Substitutions in a nanobody against a pyridoxamine 5'-phosphate oxidase family protein

The site on this Actinomycetota pyridoxamine 5'-phosphate oxidase family protein poses a mixed chemical problem. Acidic side chains and exposed backbone need polar partners, while a neighbouring strand offers small side chains to pack against. All structures and effects described here are computational predictions assessed at the interface, not measurements.

Target: MSEDDPRVTLEDLTSEECWELLAQRSIGRLAVVINNSPDIFPVNFKAWHQEIYVQTAPGLKLAAAVLNPQVAFEVDSIDEADHSGWSVVVRGEATELENLDDLLFAQDLAVGPWAAGVKSRFLQIVPTAIAGRRLPTRTQ

Starting nanobody: EVQLVESGGGVVQPGGSLRLSCVASRITVSINSMAWYRQTPGNQRDWLATITTDGSTFYADSVKGRFTVSRDNAKNTVYLQMNSLRPEDTALYYCRDPRYRYWGQGTLVTVSS

A model of the two together, with the target as the first chain:
């Protein structure tokens, strides 16, 4: 799609707008590299002080993010009724947190599958880039 | 335990420059990602810049071209060089190692005429 197309109304979001949108959501997609292969997982998350905190289940796929810390994280919202939406991508480096009892976001993350008795693990993502796009409402 | 001490803040006029320092103990800054954040009263902390383990540097749009993150391995220190300062850069500035969830005291930068 050409930038010269007059019907293309995709707009770049500012960094501030991106972080505001992320603060309103709790589910995103974490992209990692495992054994030199990309993988993507839906995850519970919270944006807090412009960092991303991700709740994970125990498992080899998410633990590998600690060994290869370069990750991407994506959130979007598409309203098909009015043809509007946005997406935000954060690139960053992930670090596993071992003790989250003091973190303010634990209540929000506890809405995940904690009732199954599975011990949750948490990743912290410090940004290296943030970018977002908006598709404004098309009338008619 | 890792300790990160920010310094170099002060009062500067718009258009001026200032260099912040973050001295680390018990870690080698060249093998860890390090980041700078800032905070104004009543707001969450804003990410500004990251220097990764391979030495690549990344910046928030609001500071790109004006701020530079770097490190000096001999002094185990990470720097934030701030040029073309604006009044909206007035804030408390924090150095961050993502392995440590605790935020330090920061160093205050005031940009005013």

Numbering is sequential along each chain, with no antibody scheme. At the outset, the nanobody's framework meets target H49, Q50 and E51, its CDR1 and CDR2 reach E93 and T128, and its CDR3 meets E51, T95 and V126. Each mutant is built on and compared with the reference, the best design so far.

(1) Scoring S33T, in CDR1, suggests better binding. Threonine keeps serine's hydrogen bond to target E93 and also packs against that residue, probably helped by its extra methyl group. Elsewhere, binder R101 gains contact with target D102. This mutant becomes the reference.

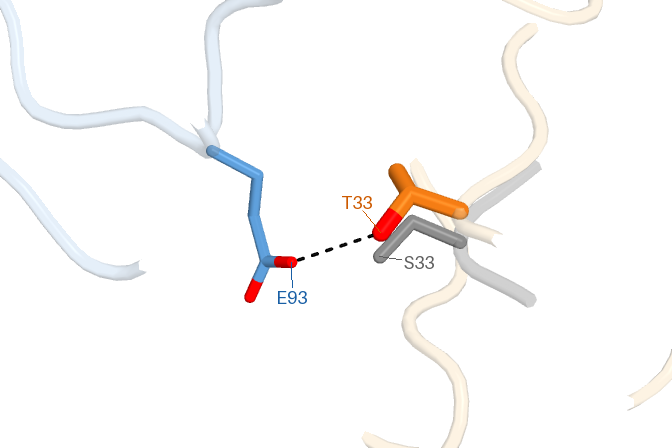
S33T beside target E93, with the old side chain gray, the new one orange and target residues blue. Dashes in these pictures mark polar contacts in a single prediction; the text counts only contacts that most of the models share.

(2) In the T33G/F58L mutant, predicted recognition is far poorer, and no reliable binding pose emerges. Glycine removes the side chain that bonds to target E93, while leucine replaces the CDR2 ring lying against target T128. Either could be responsible, and neither is kept.

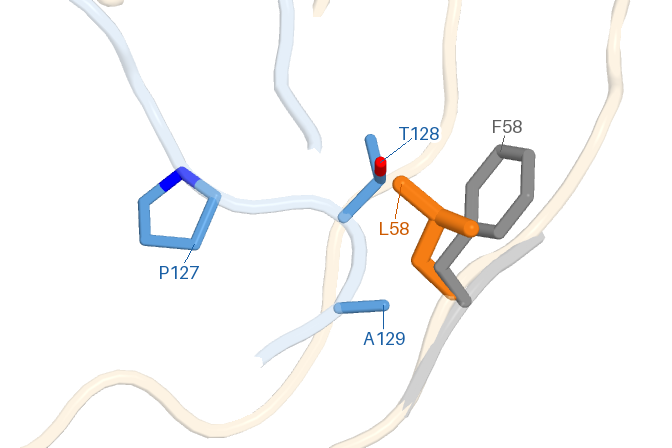
F58L overlaid on the earlier pose, near target P127, T128 and A129.

(3) Modelling suggests that, with R101N in CDR3, the binder loses much of its affinity. The arginine packs against target D101, D102 and F105, and its backbone hydrogen-bonds to D102. The shorter, neutral asparagine may cover this acidic patch less well, but the mutant's placement is too uncertain to tell. The reference stands.

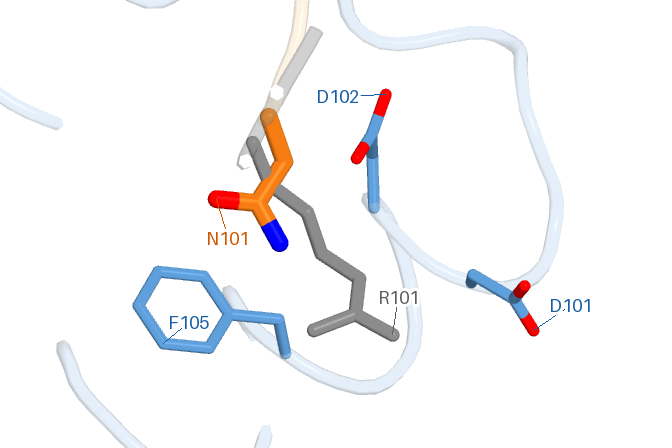
R101N overlaid on the earlier pose, near target D101, D102 and F105.

(4) All told, the F58Y mutant is predicted to bind far more weakly and is set aside. Tyrosine retains the ring that meets target T128, yet the complex cannot be placed with confidence. The added hydroxyl may be awkward to accommodate, so aromatic character alone seems insufficient.

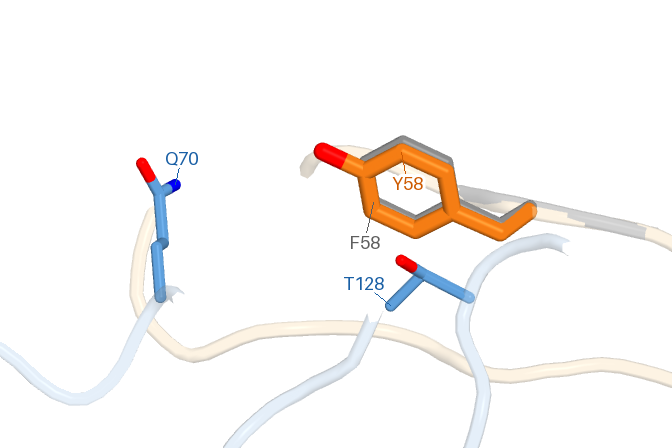
F58Y overlaid on the earlier pose, near target Q70 and T128.

(5) On a first computed look, F58M seems to hurt binding greatly. Methionine is hydrophobic, but its flexible chain may be a poor substitute for a flat ring against target T128. No dependable pose results, and F58 stays.

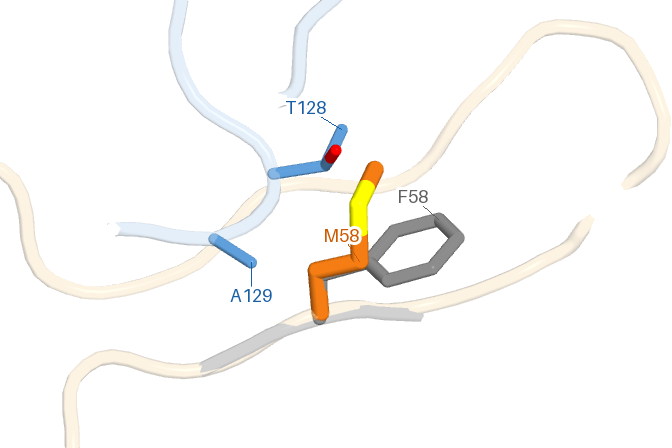
F58M overlaid on the earlier pose, near target T128 and A129.

(6) Scoring R99T, in CDR3, suggests much poorer binding, with no settled pose. The arginine only grazes target T95, D102 and Q124, so its contacts do not explain so large a loss. Its length or positive charge may matter on this acidic surface, and it is retained.

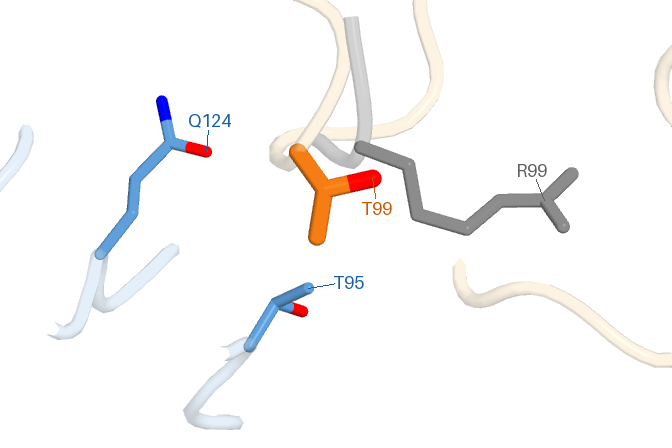
R99T overlaid on the earlier pose, near target T95 and Q124.

(7) In the Y59S mutant, predicted recognition is poorer. The CDR2 tyrosine just brushes target T128, and serine makes no lasting contact. The backbone hydrogen bond from binder R101 to target D102 also disappears, hinting at an indirect effect on how the nanobody sits. The reference is unchanged.

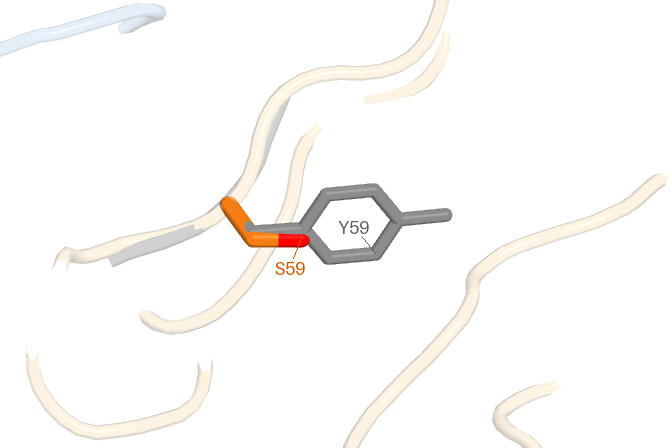
Y59S, with no target residue close enough to be drawn.

(8) Modelling suggests that R99H costs the binder much of its affinity, leaving its position unresolved. Like threonine, histidine is shorter than arginine and largely uncharged. This again suggests a role for reach or charge beyond the light contacts with target T95, D102 and Q124. R99 stays.

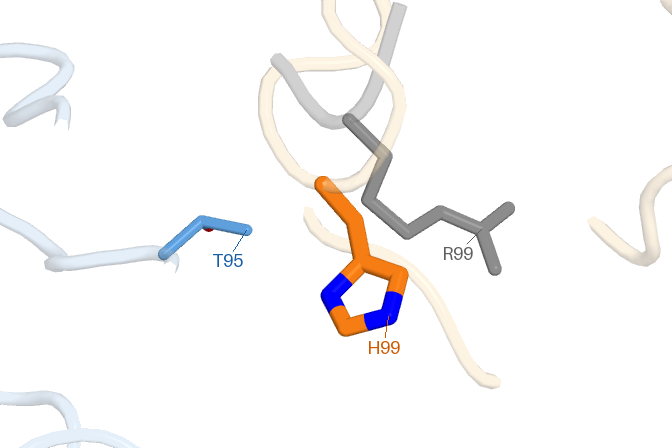
R99H overlaid on the earlier pose, near target T95.

(9) Overall, the F58S mutant is expected to bind far more weakly and is dropped. Serine offers little of the nonpolar surface that phenylalanine sets against target T128, and no trustworthy pose is found. Together with tyrosine and methionine, it points to a need for both the ring's shape and its nonpolar character.

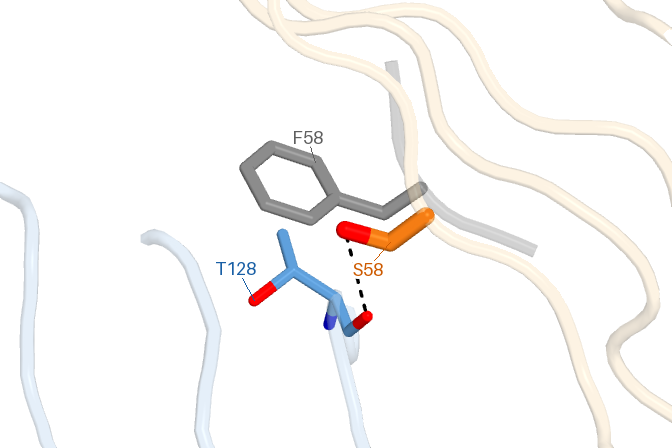
F58S near target T128.

(10) At first pass, Y100R in CDR3 is predicted to hurt binding. Tyrosine lightly touches target D102, and arginine only skims N99, D102 and Q124, forming no salt bridge. Binder R101 meanwhile stops packing on D102. Extra positive charge is apparently not enough in itself, and the substitution is not kept.

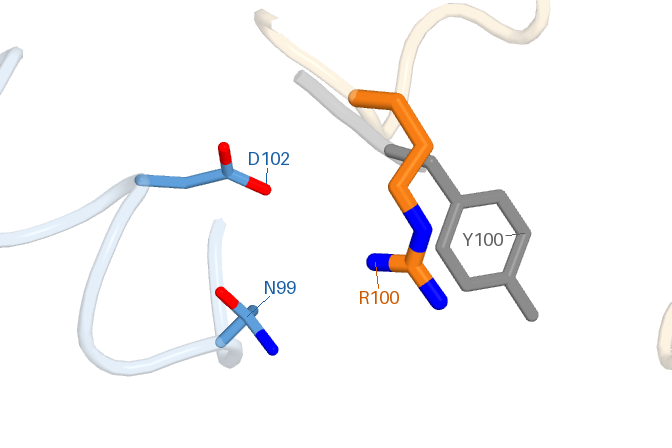
Y100R near target N99 and D102.

(11) Scoring T50V/F58H, both in CDR2, suggests much poorer binding and yields no credible pose. Valine resembles threonine in shape but lacks the hydroxyl to bond with the backbone of target P127. Histidine puts a smaller, more polar ring where F58 meets T128. Their effects cannot be separated, and both are discarded.

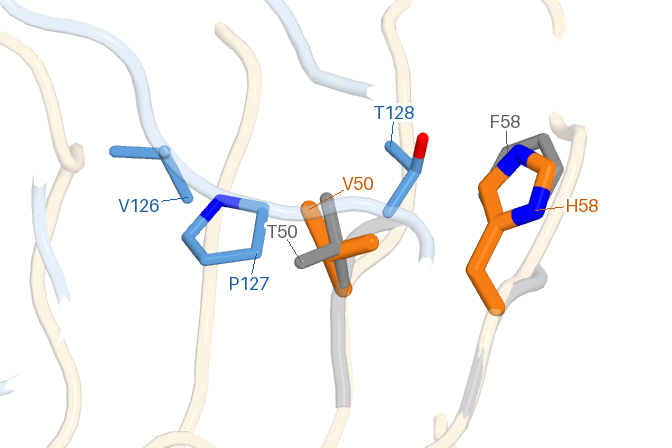
T50V/F58H overlaid on the earlier pose, near target V126, P127 and T128.

(12) In the P98A/R101Q mutant, predicted recognition is far poorer, and the pose is uncertain. Alanine removes the proline ring that packs on target V126 and may loosen CDR3. Glutamine removes the charge beside target D101 and D102. Neither can be blamed individually, and the reference stands.

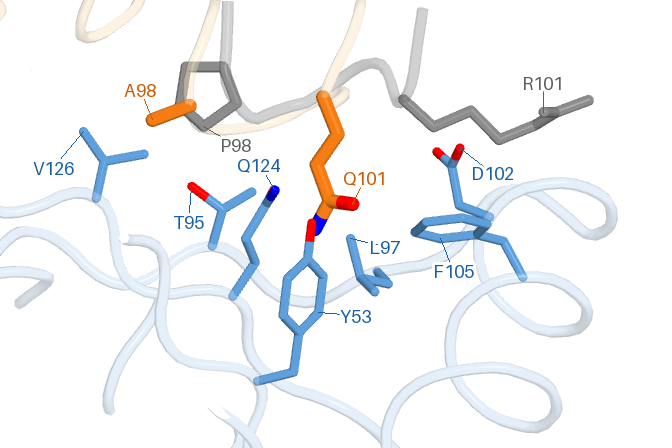
P98A/R101Q overlaid on the earlier pose, near target residues including D102, F105 and V126.

(13) Modelling suggests that, with T52S/R101N, the binder gains affinity. In CDR2, serine hydrogen-bonds to target E93, where threonine only packs. N101 packs on target D102 but gives up the arginine's backbone hydrogen bond and its contacts with D101 and F105. Since R101N alone fares badly in mutant 3, T52S makes the difference in this background, plausibly through the new bond. Its effect without R101N is untested. The pair enters the reference.

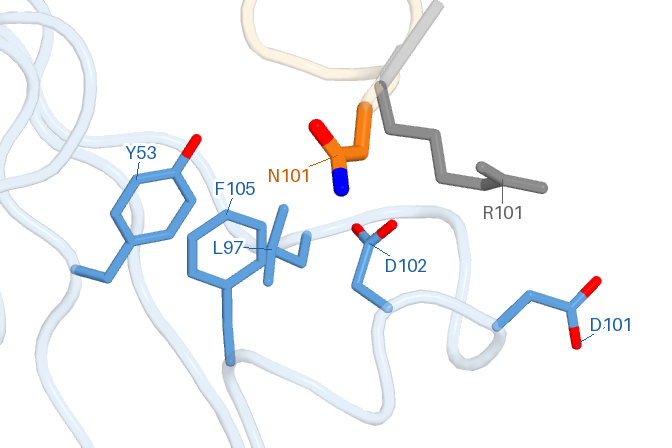
R101N near target Y53, L97, D101, D102 and F105.

(14) All told, the S52N/R99Q mutant is predicted to bind far more weakly, without a reliable pose. The larger asparagine may disturb serine's bond to target E93. Glutamine replaces an arginine that now packs on target T95 and E98, with a backbone-to-backbone hydrogen bond to E98. Either change may account for the loss, and neither is carried forward.

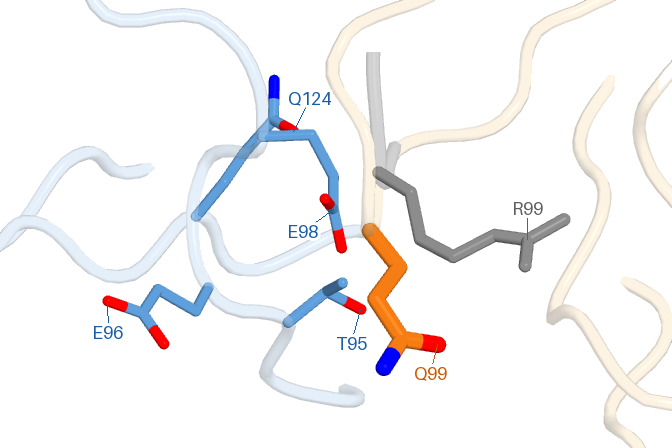
R99Q overlaid on the earlier pose, near target T95, E96, E98 and Q124.

(15) On a first computed look, Y100N seems to help binding. Tyrosine packs on target E98, whereas asparagine has no persistent target contact, and binder Y37 loses its hydrogen bond to the Q50 backbone. These contacts do not explain the gain, which may instead reflect the conformation of CDR3. This mutant becomes the reference.

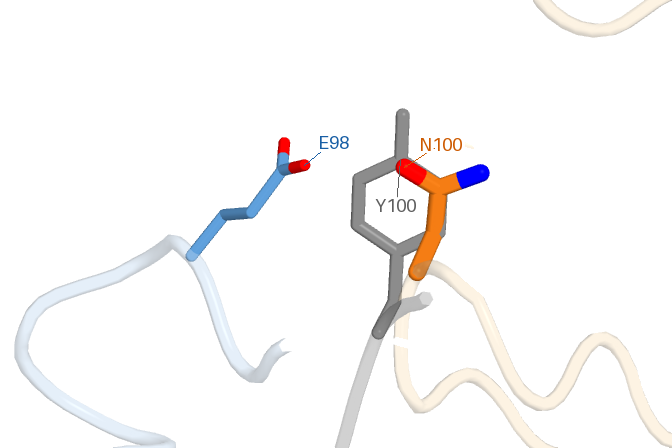
Y100N near target E98.

The best design is S33T/T52S/Y100N/R101N. It has a confidently modelled interface, in which N101 also hydrogen-bonds to target D102, and is predicted to bind far better than the starting nanobody.

Final nanobody: EVQLVESGGGVVQPGGSLRLSCVASRITVSINTMAWYRQTPGNQRDWLATISTDGSTFYADSVKGRFTVSRDNAKNTVYLQMNSLRPEDTALYYCRDPRNNYWGQGTLVTVSS

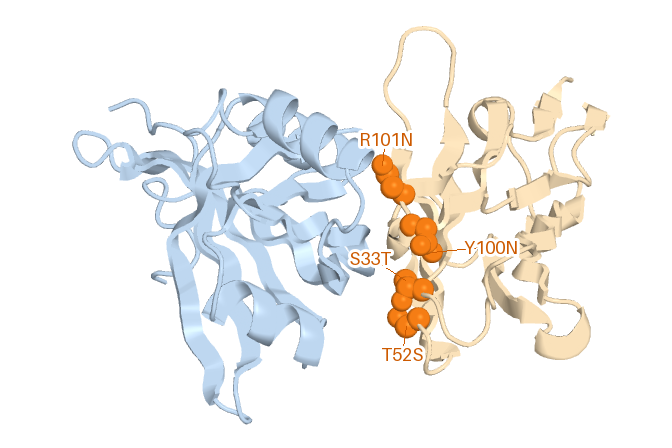
The final complex, with the target pale blue, the binder pale orange and side chains that differ from the start as orange spheres.

The predictions favor small hydroxyl side chains facing target E93, namely T33 and S52. Along the target's V126–A129 strand, they favor phenylalanine at binder position 58, with W47, T50 and P98 supplying further packing and W47 and T50 bonding to the P127 backbone. Binder Y37, Q44, R45 and D46 provide polar contacts to target H49–E51, and R96 forms a salt bridge with E51, although these five and W47 are never varied. In CDR3, the predictions favor arginine at 99 and asparagine at 100, with asparagine at 101 supported only alongside S52. They argue against replacing F58 or R99, even conservatively, against trimming Y59 to serine, and against adding arginine at 100 simply because the target is acidic.